# A helical minibinder against ribosomal protein L11 methyltransferase

The starting design was a 67-residue minibinder that laid two helices against ribosomal protein L11 methyltransferase from Synergistota, or possibly a single domain of it. All structures and binding outcomes described here came from computation, and none was measured.

Target sequence: MLELMESTPLEGKAVADIGTGSGILAIAAARLGARSVVARDLDPAVMPEIQENCRLNAVPPEVVTAEVGDLLKDFRHRVDLVVANILLEPLLTMLPHLREALLPGGRAIFSGMVQKERERFLEALREHRFDVQEERSRGEWWGVAVAPEAGSEPSGA

Starting binder: DLIRFMYREAPSVKRKAKEMSPERAGFYVFEELEALRVIVRASGDEEAEELFEEIEEELLEFLRELQ

On the binder's first helix, F5 nestled among target I24, N53, L56 and N57, while R8 and K16 formed salt bridges with target E52 and E49. On the second helix, A35, V38 and I39 covered a hydrophobic patch made of target L2, I24, I27, A28 and L32. Binder F27 and F30 both leaned on target W141.

Each mutant was built from the best design so far, called the reference, and compared with it. All edits were made in the binder.

## The first helix and its surroundings

L2F was predicted to be harmful. The leucine had only grazed target L56 and N57, and with phenylalanine the binder could not be placed reliably. A rigid aromatic ring may have been too bulky for this edge of the interface.

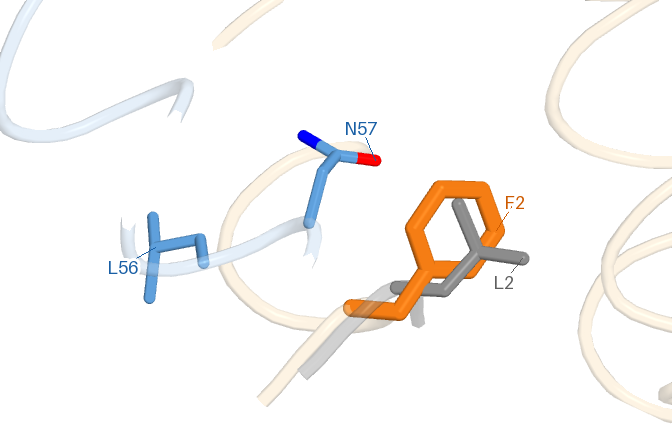
L2F beside target L56 and N57, with the old side chain in gray, the new one in orange and target residues in blue. Dashes in these pictures mark polar contacts in a single prediction; a bond that most other predictions lack is treated as absent in the text.

The pair E9Y and R37N left predicted binding about the same, so neither edit was kept. Tyrosine rested against target I24 as glutamate had, and position 37 had no consistent partner either way. Elsewhere, binder F5 lost touch with target I24, and binder F30 with target W141.

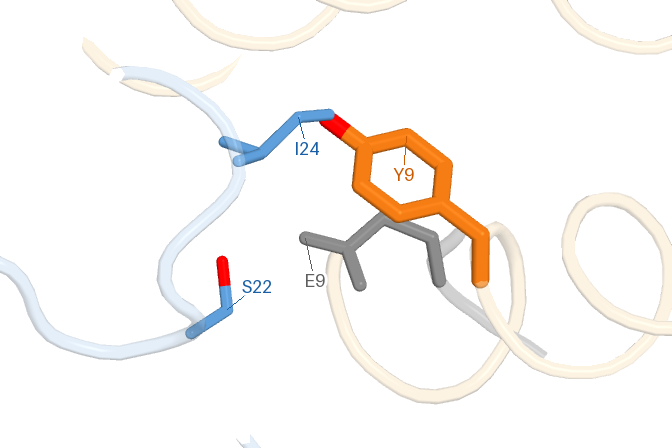
E9Y with target S22 and I24.

With F5Q and L36I together, computed binding went down sharply. F5 had been well surrounded by the target, whereas binder L36 only brushed target I24, and the mutant had no dependable pose. Replacing the ring with a polar amide was the likelier cause, although the edits were not separated.

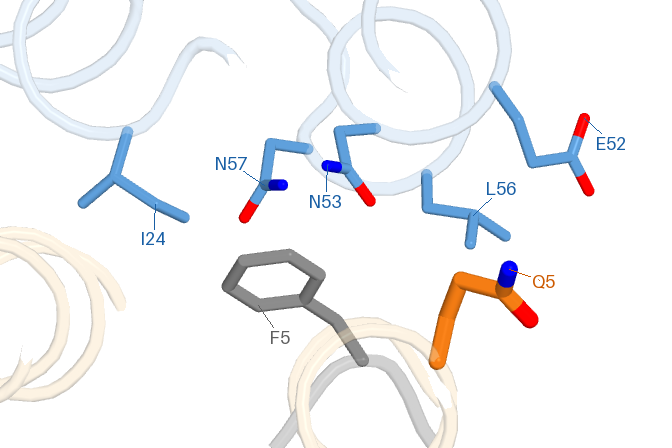
F5Q among target I24, E52, N53, L56 and N57.

D1G with E32N was expected to help, and this mutant became the reference. Position 1 barely reached target L56 before or after, and position 32 kept a faint contact with target I24 while losing one with S22. The gains lay nearby: the backbone of binder L2 hydrogen-bonded to that of target L56, and binder E9 to target S22. Removing negative charge may have suited this acidic target, but neither edit could be credited alone.

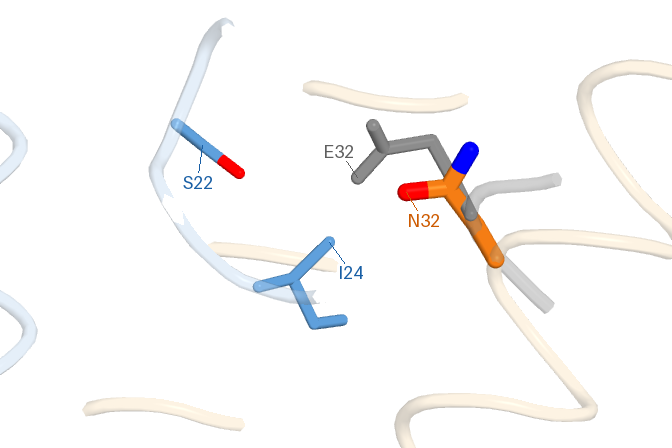
E32N near target S22 and I24.

Predicted binding was weaker for R8E combined with A42G. In the reference, R8 lay against target L56 and A42 against target R31; glutamate kept little of the first contact, and glycine lost the second. Either edit could have been responsible, since one put a negative charge near acidic target residues and the other introduced a poor helix former.

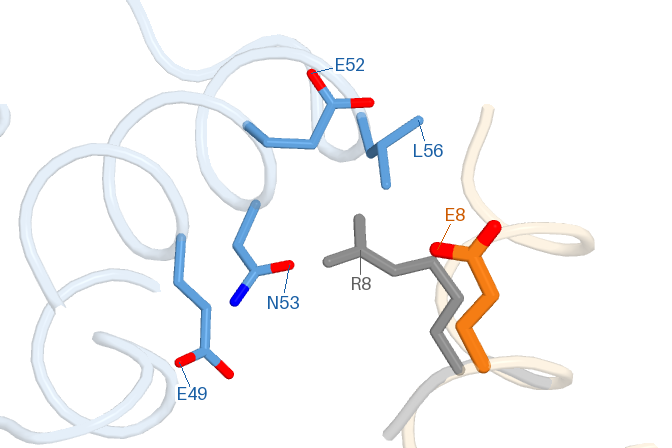
R8E with target E49, E52, N53 and L56.

L2I made computed binding go up and was carried forward. Both residues formed the same backbone hydrogen bond with target L56, so the contacts did not explain the gain.

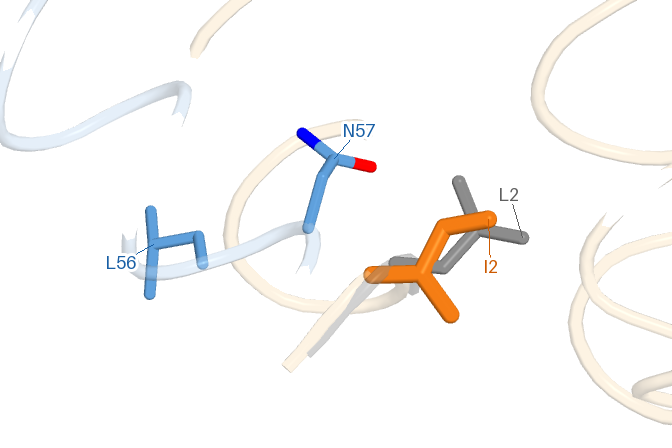
L2I next to target L56 and N57.

## Around the target's strands and the edges of the site

E23W was expected to hurt badly. The glutamate had touched target V114 and W141, despite lying near the like charge of target E140. Tryptophan removed that repulsion but retained only the V114 contact, suggesting that its large ring fitted poorly.

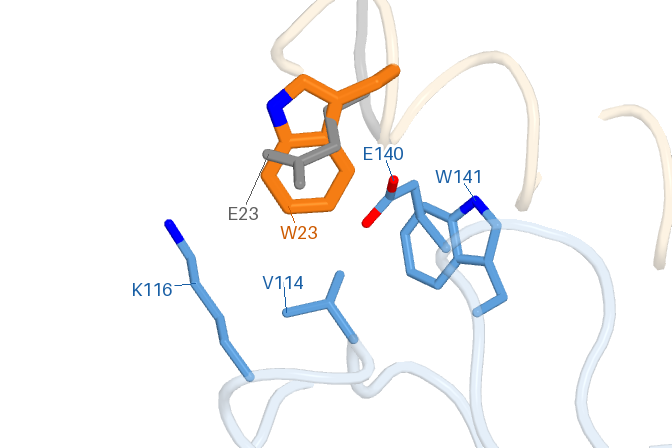
E23W with target V114, K116, E140 and W141.

E31D weakened predicted binding. In the reference, glutamate lay against target M1 and hydrogen-bonded to its backbone. Aspartate, one carbon shorter, bonded to target N85 instead. The charge was unchanged, so reach was probably what mattered.

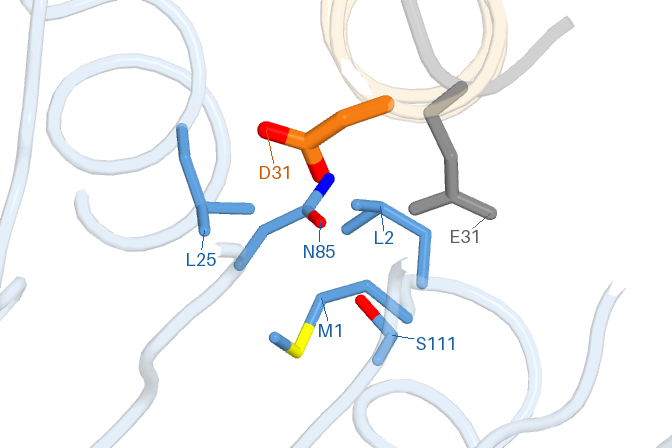
E31D among target M1, L2, L25, N85 and S111.

I2Y was predicted to be very harmful. Isoleucine had supported the backbone hydrogen bond to target L56, whereas the tyrosine mutant could not be positioned with confidence. Together with L2F, this suggested that position 2 accommodated aliphatic side chains much better than aromatic ones.

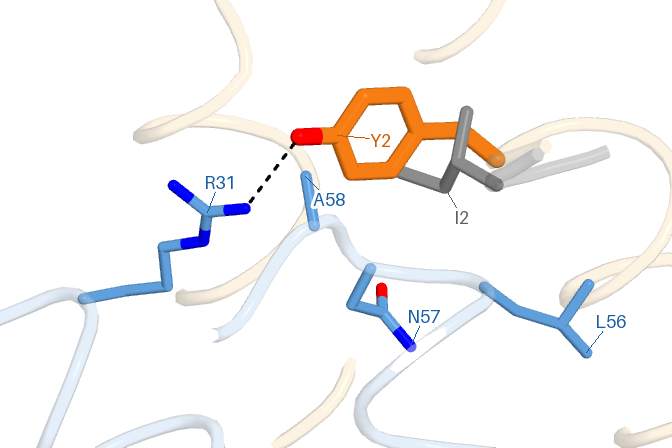
I2Y near target R31, L56, N57 and A58.

Predicted binding was stronger with F27N, which became the reference. Phenylalanine had contacted target S111, G112 and W141; asparagine touched only W141, while binder R24 gained a salt bridge with target E117. A smaller residue may have let this end of the helix settle more favorably, even though it covered less surface itself.

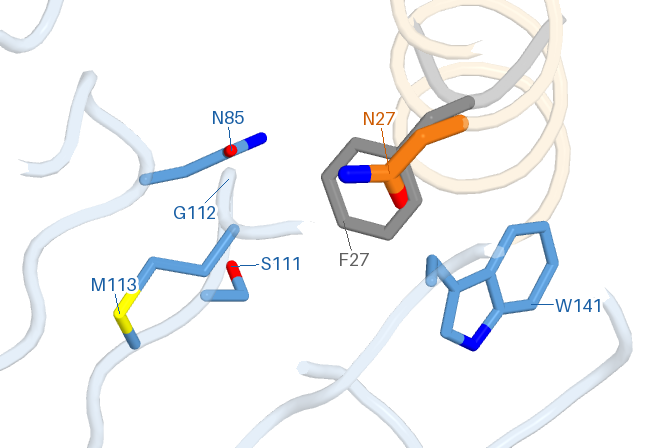
F27N with target N85, S111, G112, M113 and W141.

## The polar rim

S12R was predicted to be helpful and joined the reference. Serine had made no lasting contact with the target. Arginine was long enough to lie along the target's G21 and S22 loop and form a salt bridge with target E49, which plausibly explained the gain. Binder R24 also picked up a contact with target V114.

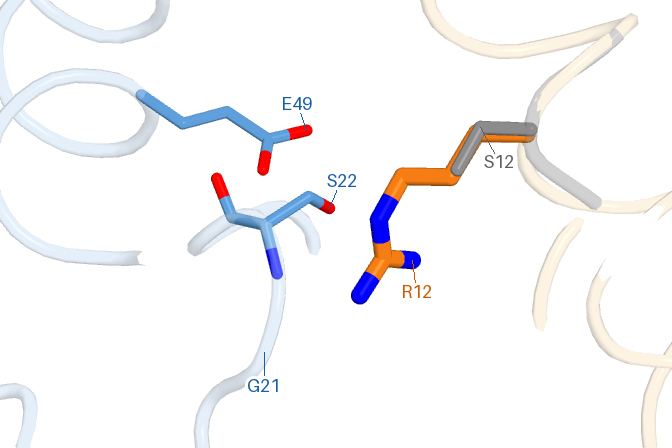
S12R with target G21, S22 and E49.

Computed binding hardly moved with E34D, and the edit was not retained. Both acids rested on target L2. Aspartate exchanged an unfavorable approach to target E3 for a salt bridge with target R138, yet that apparently better pairing brought no clear benefit.

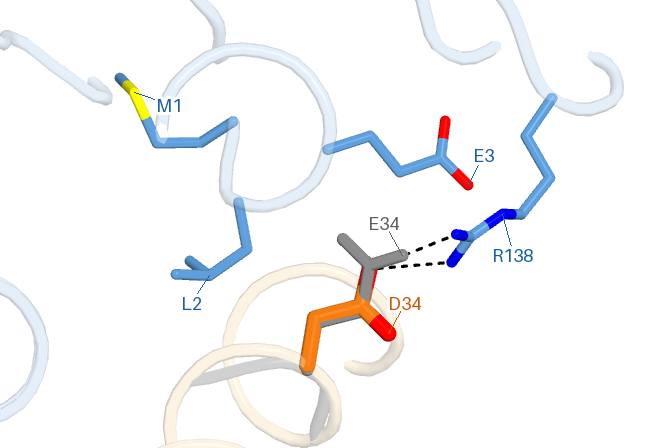
E34D among target M1, L2, E3 and R138.

R8K with R12Y was predicted to be harmless but no improvement, so the reference stood. Lysine preserved the hydrogen bond from position 8 to target N53 and took over the salt bridge with target E49. Tyrosine lay against target S22 and hydrogen-bonded to its backbone. The two edits may have compensated for each other.

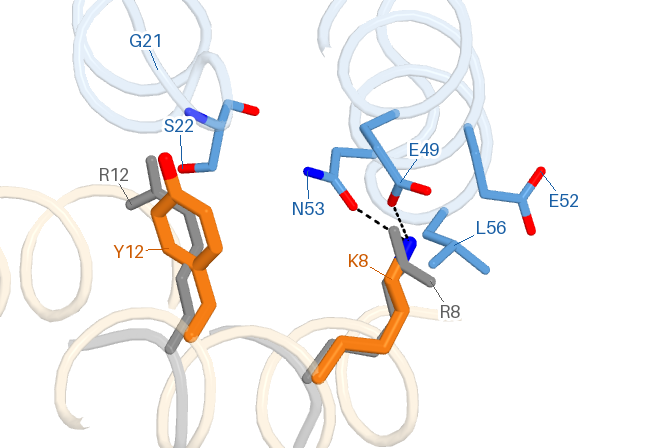
R8K and R12Y with target G21, S22, E49, E52, N53 and L56.

R12Q also left predicted binding essentially unchanged and was set aside. Glutamine gave up the loop contacts and replaced the salt bridge to target E49 with a hydrogen bond. Position 12 therefore seemed to benefit from reaching the polar rim, without strictly needing a positive charge.

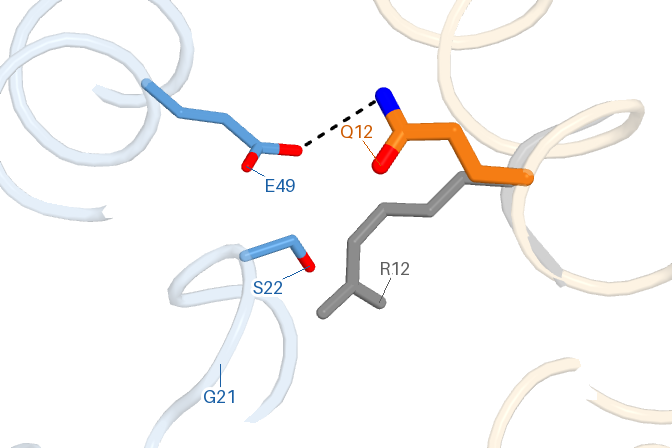
R12Q beside target G21, S22 and E49.

## The hydrophobic center and the W141 flank

Computed binding went down steeply with I39S. Isoleucine had fitted against target I24, I27 and A28, while serine only skimmed target I27, A28 and N57. A small polar side chain probably left this nonpolar patch poorly filled.

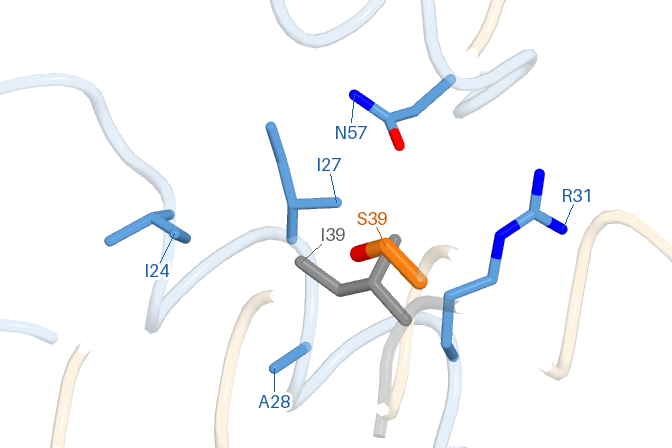
I39S with target I24, I27, A28, R31 and N57.

F5L made predicted binding far weaker. Phenylalanine had spanned target I24, N53, L56 and N57, and with leucine no trustworthy pose emerged. This single edit suggested that hydrophobicity was not enough here, and that the ring's size and flat shape mattered.

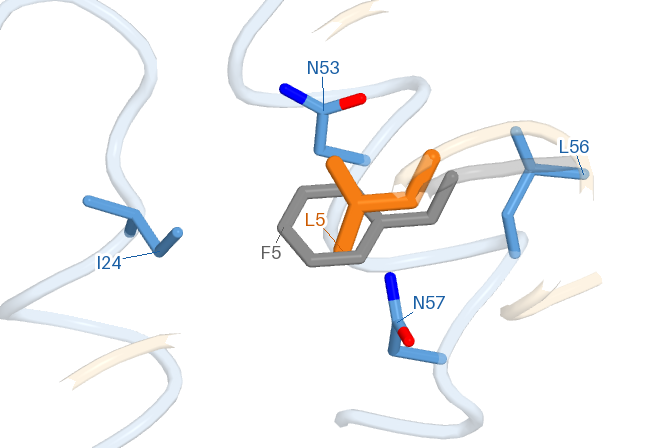
F5L among target I24, N53, L56 and N57.

N27T was expected neither to help nor to hurt, and asparagine stayed. Threonine kept the contact with target W141 and added one with target E140. The similar result fitted the idea that a compact polar residue suited position 27.

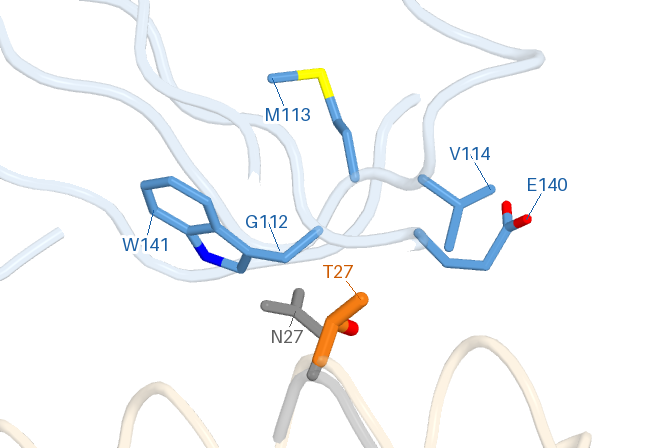
N27T with target G112, M113, V114, E140 and W141.

For I39F, predicted binding was much weaker. Isoleucine's fit against target I24, I27 and A28 gave way to a complex that could not be modelled confidently. With serine apparently too small or polar and phenylalanine probably too bulky, this site looked selective for a medium-sized aliphatic residue.

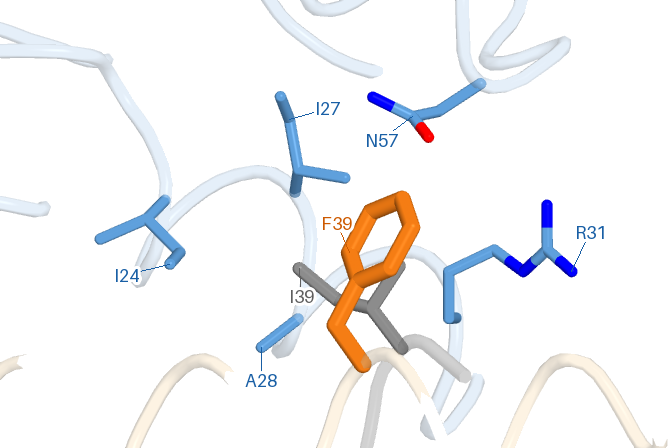
I39F near target I24, I27, A28, R31 and N57.

## What this target wants from a binder

The best design carried D1G, L2I, S12R, F27N and E32N. Its predicted binding was far stronger than that of the starting design, and its interface was modelled with confidence.

Final binder: GIIRFMYREAPRVKRKAKEMSPERAGNYVFENLEALRVIVRASGDEEAEELFEEIEEELLEFLRELQ

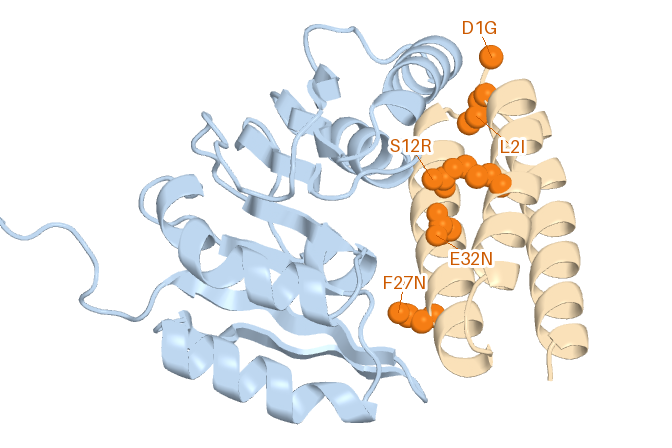
The whole final complex, with the target in pale blue, the binder in pale orange and side chains that differ from the start as orange spheres.

The predictions favored a closely fitted hydrophobic center: binder F5 against target I24, N53, L56 and N57, and binder I39 against target I24, I27 and A28. Binder A35 and V38 extended this surface and F30 covered target R138 and W141, though those three were never varied.

Around that center, the predictions favored isoleucine at binder position 2, a long polar residue such as arginine or glutamine at 12 facing target E49, and a compact polar residue at 27 beside target W141. Glutamate at 31 did better than aspartate, whereas either acid served at 34. G1 and N32 were supported only as a pair.

The predictions argued against aromatic rings at binder positions 2 and 39, tryptophan at 23, leucine at 5, serine at 39, and the combinations F5Q with L36I and R8E with A42G. Overall, they favored side chains sized to their sites over extra bulk or extra contacts.